# Side-chain replacements in a minibinder for a GNAT-family acyltransferase

The starting design is a 64-residue minibinder with two helices joined by a long loop, set against a predicted GNAT-family N-acyltransferase from Betaproteobacteria. All structures and effects described here come from computation, not measurement, and real binding may differ.

Target sequence: MSTTLTVGPWSALGSAASQVRNAVFVQEQGIPAEMEWDVADQDAVHAVVYDAQGAPVATGRLLPQSPGVARIGRMAVLKTLRGSHLGQRVLEALVQAARERGDVEVCLHAQTSAQGFYERLGFTPRGAVYAEVGIPHIQMFLNIG

Starting binder sequence: MMTKKEKKALRKRLKKNQKQLLKADEKLKREVAEGEAEEFDGGLNDTAEVIQSAFDKVDRLMKQ

Modelled complex:
Amino acid sequence: MSTTLTVGPWSALGSAASQVRNAVFVQEQGIPAEMEWDVADQDAVHAVVYDAQGAPVATGRLLPQSPGVARIGRMAVLKTLRGSHLGQRVLEALVQAARERGDVEVCLHAQTSAQGFYERLGFTPRGAVYAEVGIPHIQMFLNIG
Amino acid sequence: MMTKKEKKALRKRLKKNQKQLLKADEKLKREVAEGEAEEFDGGLNDTAEVIQSAFDKVDRLMKQ
Repeated sequence: MSTTLTVGPWSALGSAASQVRNAVFVQEQGIPAEMEWDVADQDAVHAVVYDAQGAPVATGRLLPQSPGVARIGRMAVLKTLRGSHLGQRVLEALVQAARERGDVEVCLHAQTSAQGFYERLGFTPRGAVYAEVGIPHIQMFLNIG
Repeated sequence: MMTKKEKKALRKRLKKNQKQLLKADEKLKREVAEGEAEEFDGGLNDTAEVIQSAFDKVDRLMKQ
């Protein structure tokens, strides 16, 4: 599968990121469209993967968490393309963006069902398991500095 | 500007989304344990975070 990945600000990628997030969070998952968007998008670095036809198919965002620390979230991959490593490509691109801007740590909130995936990519769990909307989660981090 | 009735309806929809997410997570865990699916892709869906953010937003609106 031939794909292209682009990293950039909301002003450049917001339409593409919104298309993927709408397809996943709104259409597939049924979340109200007005509740999916938040103002943090404007301060985030985004990654978008496009298919060979130029359609956006995966996305994620990198937010400032604290000085030198960034957090990845809003990860979404179109349902028919899951299992094709697109989530990994998005994650790696956002980690590289954090590294290029001088961050020393990237963190995320992982469902425990995904812990193994992040561990294979070098992330380490931190803190206790906690529930978010009834799903067990753990914070995970990667030192990049 | 949303009415109180509209805010309550949105919260009810979010509760339904939460229940569906719990079922999907249980299904994925079973399929991974049985070798029928790969582990959850980190980009599969950050749905729990989106739902939590949506609840927080509705709660803020209901205080207005």

The binder's first helix runs past the target's I31, P32 and V133 to I135. Its loop reaches target G73 and R74 through D46. Its second helix sets V50, I51 and A54 against a largely nonpolar surface formed by target F25, I31, M35 and V133. Each variant is made from, and compared with, the incumbent, the best design so far.

## D41N

Binder D41, in the loop, has no lasting contact with the target. What happens when its acid becomes an amide?

The calculation is indifferent, and the starting design stays. N41 hydrogen-bonds to target R82, but one such bond may be worth little when water offers competing partners.

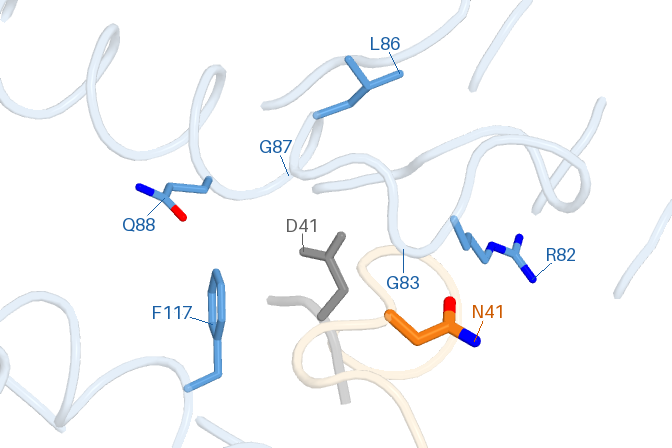
D41N near target R82, G83 and F117, with the old side chain gray, the new one orange and target residues blue. In every panel, a dashed line is a polar contact in that particular model; some don't hold up in repeat predictions, and the text doesn't count them.

## F40V and K57F

Binder F40 grazes target F117, while K57 rests on target M35 and hydrogen-bonds to the W37 backbone. How do valine and phenylalanine compare?

The modelled interface holds level. V40 packs against target M75, G87, F117 and Y118, whereas F57 has no regular partner, so the two changes may cancel.

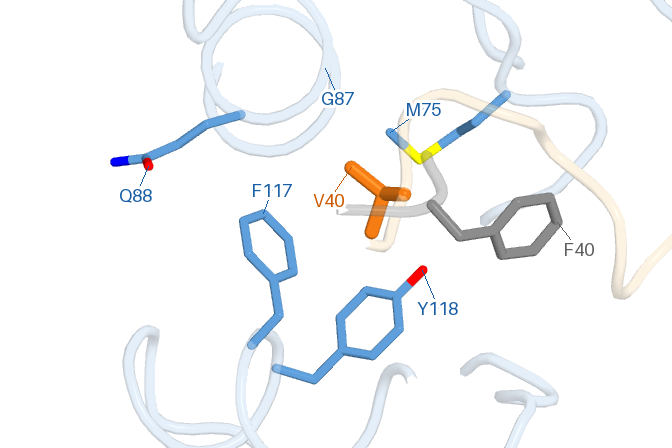
F40V beside target M75, F117 and Y118, with the old binder laid onto the new pose.

## R13W and V50W

Binder R13 contacts target P32 and the G30 backbone; V50 sits among target F25, I31, E36 and R74. What does tryptophan do at both positions?

The predicted loss is large, and the binder can no longer be placed reliably. An indole ring plausibly overfills the space around V50, although R13W could also contribute.

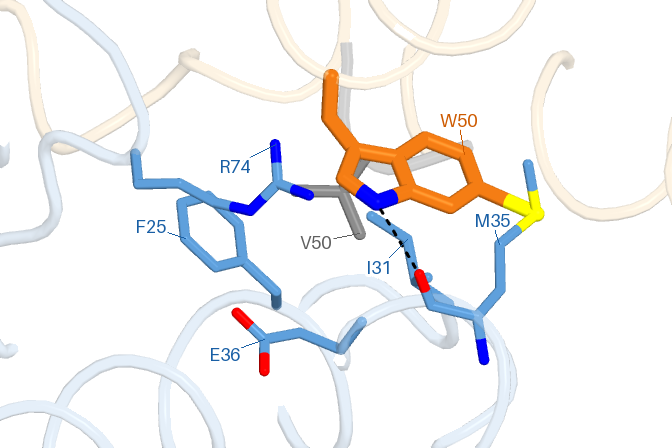
V50W with target F25, I31, M35, E36 and R74.

## K29I and L44F

Binder K29 leans on target S113, and L44 has no consistent partner. What follows from these two hydrophobic replacements?

Neither gain nor loss is predicted. I29 still meets S113 and F44 lies against target R82, but binder L21 and D25 leave target I135. Contacts seem to be traded without net benefit.

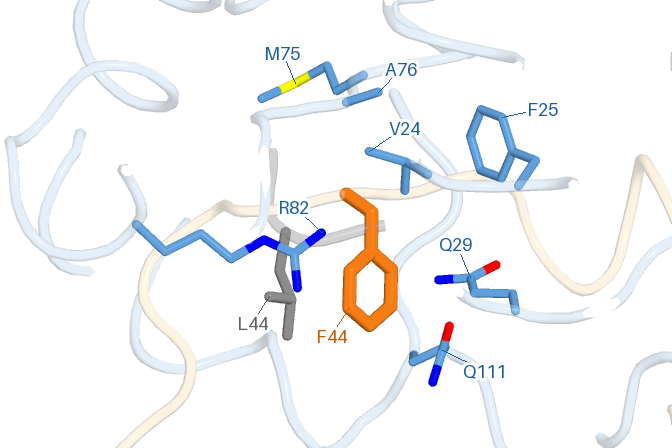
L44F near target V24, Q29 and R82.

## D41I and T47M

Binder D41 lacks a stable contact, and T47 packs against target Q29. How does the design respond to greasier side chains?

The computed result is essentially unchanged. I41 reaches target F117 and M47 adds target F25, while binder V50 loses target E36. The added packing apparently counts for little.

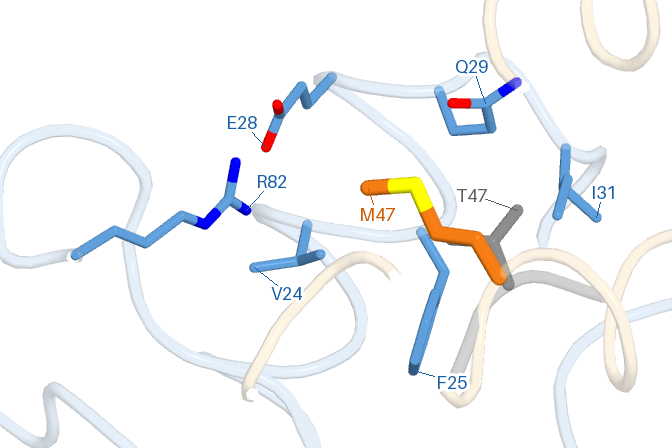
T47M beside target F25, Q29 and I31.

## L22F and V50G

Binder L22 lies on target G134 and I135, and V50 is surrounded by target F25, I31, E36 and R74. What if the first grows and the second shrinks?

The variant is computed to be unfavorable, with no dependable binding arrangement. Glycine would leave a cavity and weaken the helix. Both variants altering V50 fare poorly, suggesting that valine's size suits the site, though neither isolates it.

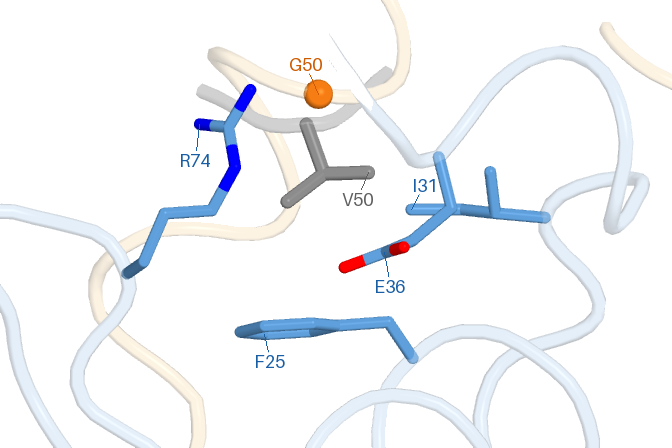
V50G with target F25, I31, E36 and R74.

## D41T and A54I

Binder D41 has no fixed partner, while A54 touches target M35. What comes of branching both side chains?

The calculation disfavors the pair and leaves the binder's position uncertain. Since position 41 has tolerated other residues, crowding of M35 by I54 is the likelier cause, though unproven.

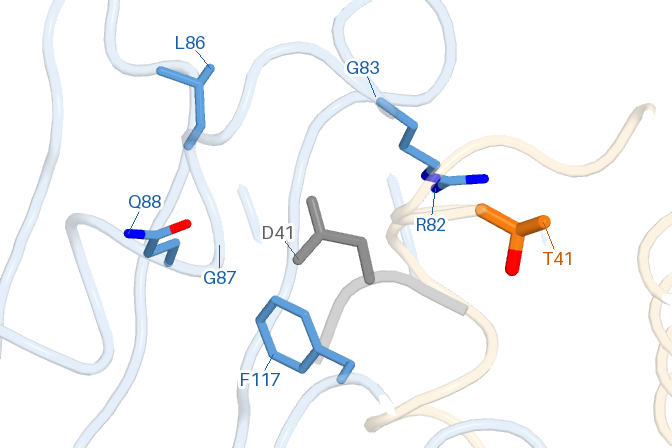
D41T near target R82, G87 and F117, with the variant laid onto the earlier pose.

## L44V

Binder L44 does not hold on to any target residue. Does shortening it matter?

The prediction hardly moves. V44 only brushes target E28, Q29, R82 and Q111. With phenylalanine also tolerated, this position seems undemanding in this pose.

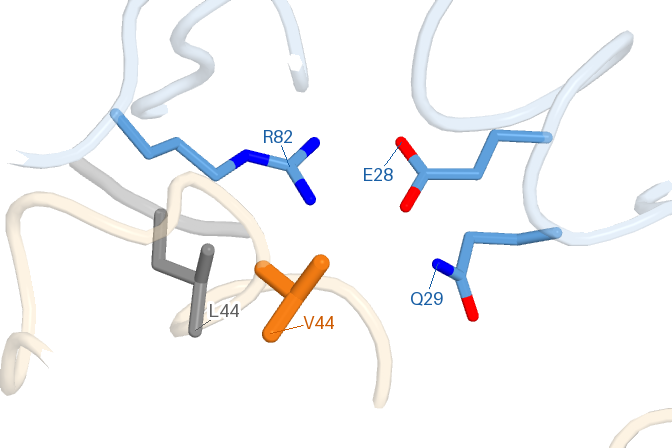
L44V near target E28, Q29 and R82.

## L21Y and T47M

Binder L21 packs against target I135, and T47 against target Q29. What do larger side chains bring?

The calculation finds a tie. Y21 adds packing on target V133 and a hydrogen bond to Q111, and M47 spreads onto target F25 and I31. Binder D25 loses its bond to target S113, perhaps offsetting these additions.

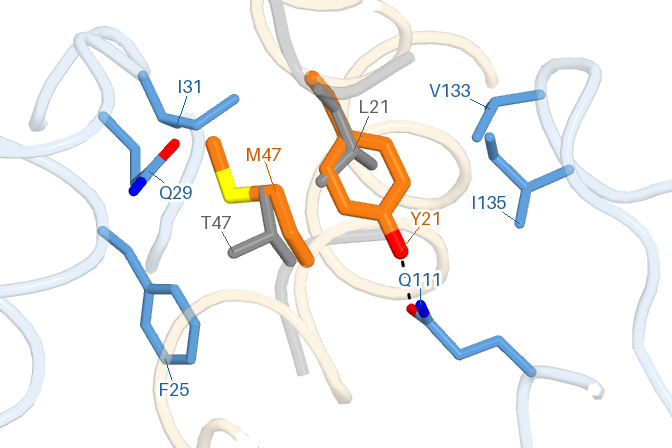
T47M and L21Y with target F25, Q29, I31, Q111, V133 and I135.

## E39F

Binder E39 touches target G116, hydrogen-bonds to the F117 backbone and forms a salt bridge with R120. What is the effect of an aromatic ring here?

The replacement is computed to be neutral. F39 gives up those contacts and merely skims target R82 and G83, so the salt bridge appears dispensable.

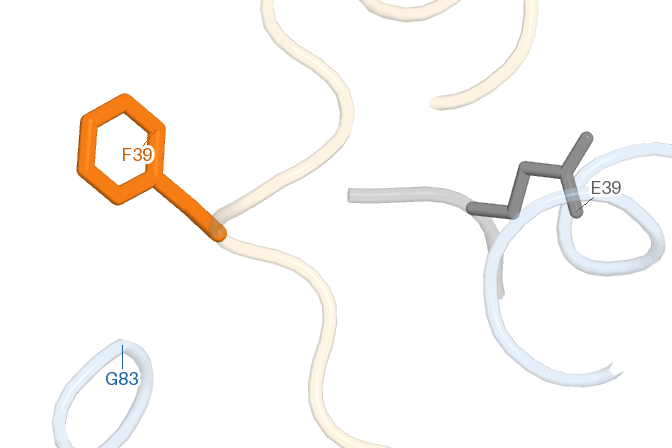
E39F near target G83, with the old binder laid onto the new pose.

## E39V

Binder E39 again starts with its contacts to target G116, F117 and R120. How does valine fare in its place?

This is a predicted gain, and E39V enters the incumbent. V39 scarcely reaches target G83, so direct contacts do not explain it. Phenylalanine removed the charge without benefit; valine's compact, branched shape may suit the loop better.

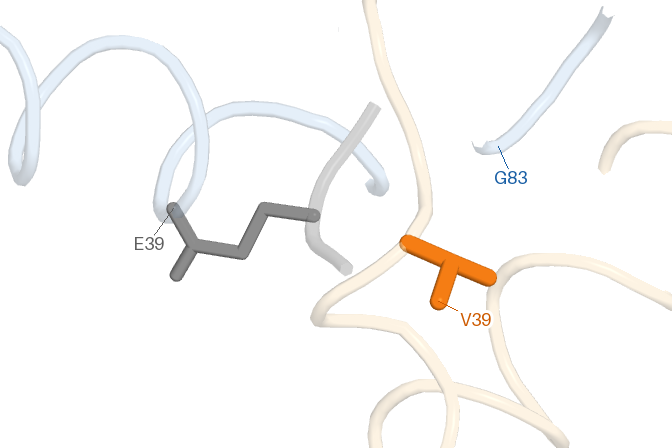
E39V near target G83, with the old binder laid onto the new pose.

## L22V and K57M

Binder L22 covers target G134 and I135. K57 now hydrogen-bonds to the backbones of target M35 and W37, and packs on M35. What if leucine is trimmed and lysine's charge removed?

The modelled interface deteriorates. V22 keeps only I135, and M57 keeps its packing but cannot donate those hydrogen bonds. The first helix also loses contacts with target I31 and P32. Either replacement could be responsible.

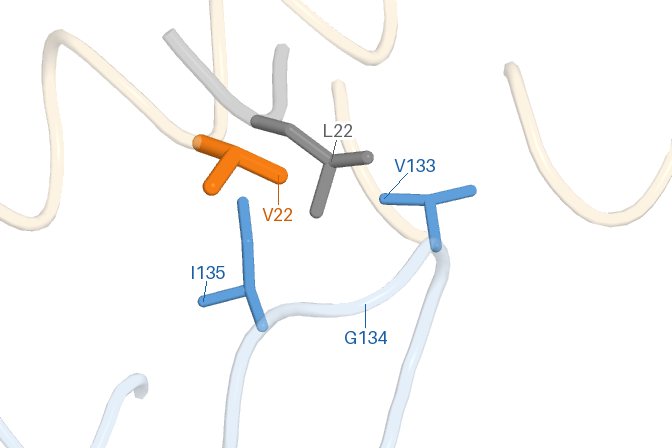
L22V beside target V133, G134 and I135.

## F55D

In the incumbent, binder F55 rests against target V133. How does aspartate behave there?

It is disfavored by the calculation. D55 makes no sustained contact, and binder N45 loses target Y118. A short, charged side chain is probably poor cover for nonpolar V133.

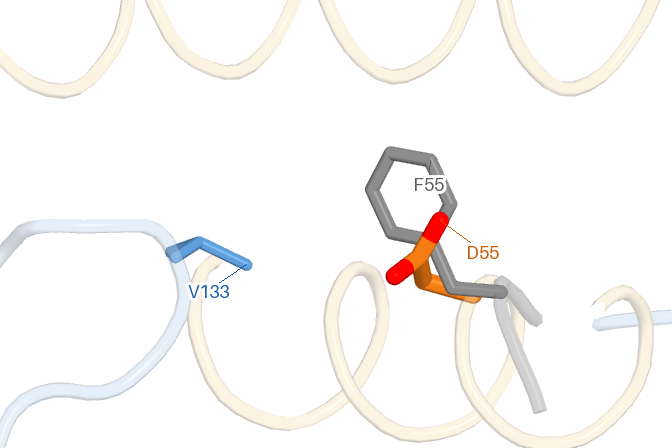
F55D beside target V133.

## Q20K and D25Q

Binder Q20 is at the fringe of target Q29. D25 hydrogen-bonds to target Q111 and S113 and packs on I135. What follows when one gains a positive charge and the other sheds a negative one?

The modelled interface improves greatly, and both replacements are carried forward. The binder shifts: K20 lies on target P32, while Q25 packs on target V133 and hydrogen-bonds to its backbone. Binder L10, R13 and L14 leave P32, and R13 and N17 engage target E34. This reseating of the first helix likely explains the gain, which cannot be assigned to either replacement alone.

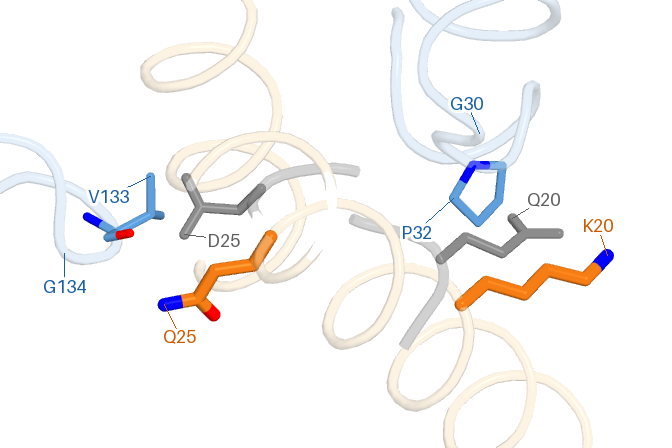
D25Q and Q20K with target P32, V133 and G134, with the old binder laid onto the new pose.

## R13Q and N17R

Binder R13 now forms a salt bridge with target E34; N17 hydrogen-bonds to E34 and touches target P32 and M35. What happens if the arginine moves one turn along the helix?

A loss is predicted. R17 takes over the salt bridge, but Q13 disengages and binder K57 loses its bond to the E34 backbone. E34 may be better served by several partners.

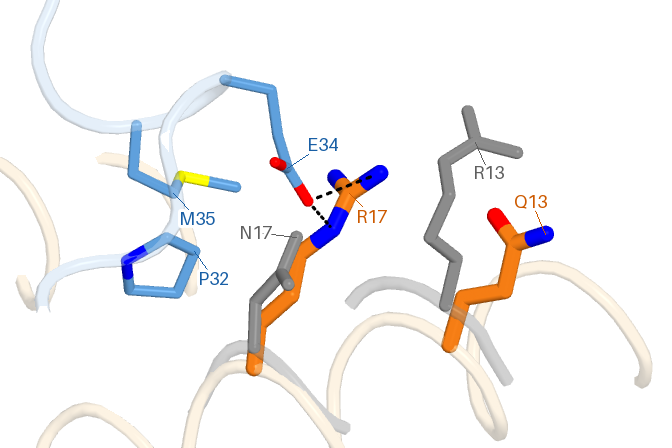
N17R and R13Q with target P32, E34 and M35.

## Q18R and E38G

Neither binder Q18 nor E38 has a persistent target contact in this pose. Do replacements here register?

The pair is computed to be favorable and joins the incumbent. R18 remains unengaged and G38 only grazes target S113, but binder G42 gains a backbone-to-backbone hydrogen bond with target G87. Glycine may let the loop settle, or the more positive charge may help; the two replacements are not tested separately.

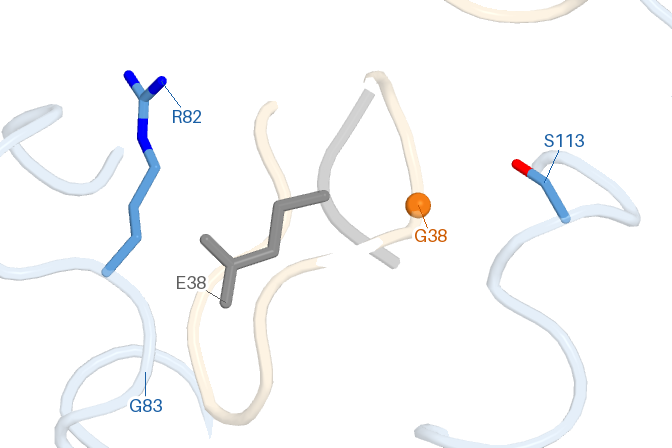
E38G near target R82, G83 and S113.

## Q25M and G43W

Binder Q25 packs on target V133 and bonds to its backbone, while G43 lightly touches target V77 and G87. What do methionine and tryptophan do here?

The calculation strongly disfavors the variant and finds no trustworthy placement. Methionine lacks glutamine's hydrogen-bonding amide, and tryptophan probably crowds a loop running close to the target. Either could dominate.

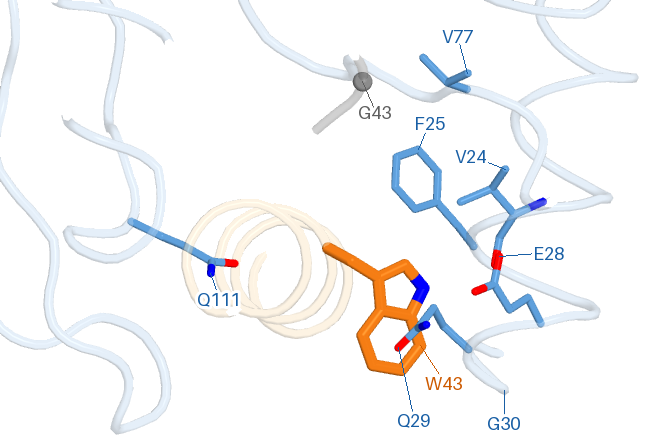
G43W near target V24, Q29 and V77, with the variant laid onto the earlier pose.

## A48W

Binder A48 is just within reach of target Q111, E132, V133 and H137. What results from a large ring at this spot?

The result is a predicted loss. W48 packs against target H109, Q111, E132 and H137, but binder G42 loses its bond to target G87 and F55 leaves target V133. The ring seems to gain contacts by displacing more useful ones.

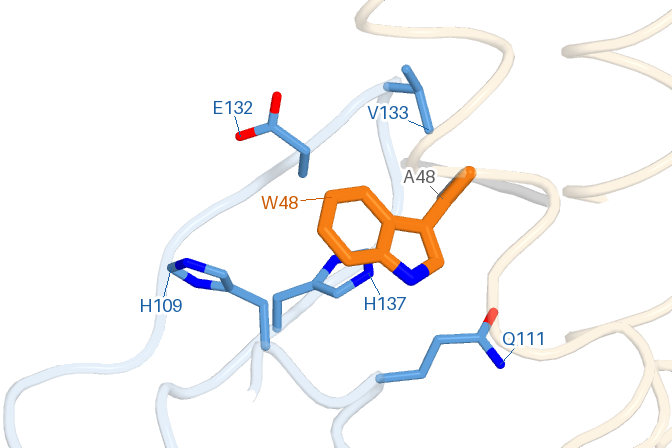
A48W with target H109, Q111, E132 and H137.

## L22E

Binder L22 no longer has a regular target contact. Does a charge here make a difference?

The modelled interface is about as good as before, and the incumbent stays. E22 also makes no lasting contact, presumably facing solvent in the shifted pose.

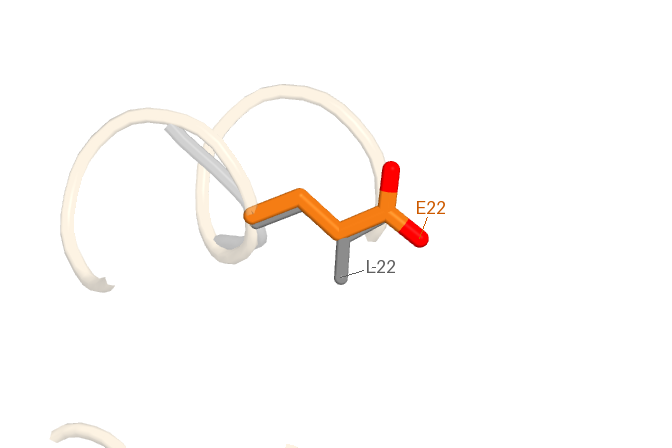
L22E, with no target residue close enough to be drawn.

## What this target wants from a binder

The best design carries Q18R, Q20K, D25Q, E38G and E39V. It is confidently placed, and its predicted gain over the start is large.

Final binder sequence: MMTKKEKKALRKRLKKNRKKLLKAQEKLKREVAEGEAGVFDGGLNDTAEVIQSAFDKVDRLMKQ

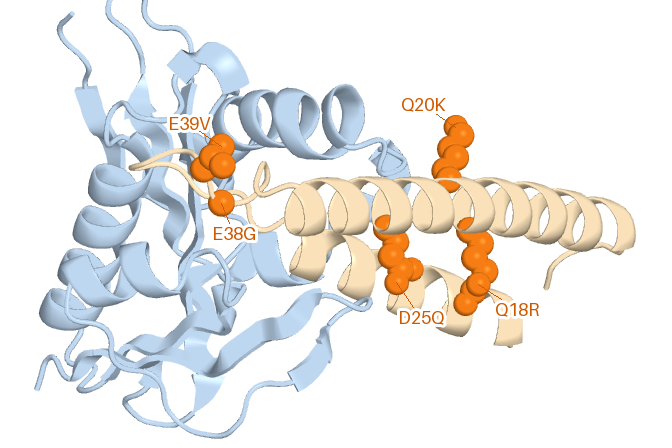
The whole final complex, with the target pale blue, the binder pale orange and side chains that differ from the start as orange spheres.

The predictions favor hydrophobic cover for target F25, I31, M35 and V133, supplied by binder V50, I51, A54, F55 and V58. Position 55 prefers its aromatic ring to an acid, position 48 prefers alanine to tryptophan, and paired replacements suggest keeping valine at 50 and alanine at 54.

On the first helix, they favor binder R13 and N17 as polar partners for target E34, K20 against target P32, and Q25 bonding to the target V133 backbone. Binder L28, K29 and V32 cover target I135.

In the loop, they favor small residues at binder positions 38, 39 and 43, with G42, N45 and D46 hydrogen-bonding to the target backbone. Binder E49 pairs with target R71, and K57 bonds to the target E34 backbone, although D46 and E49 are among the positions never varied.

The predictions discourage bulk in tight spaces, charge against nonpolar patches and the removal of backbone hydrogen bonds. Extra contacts alone often bring no computed benefit; how the whole binder sits appears to matter more.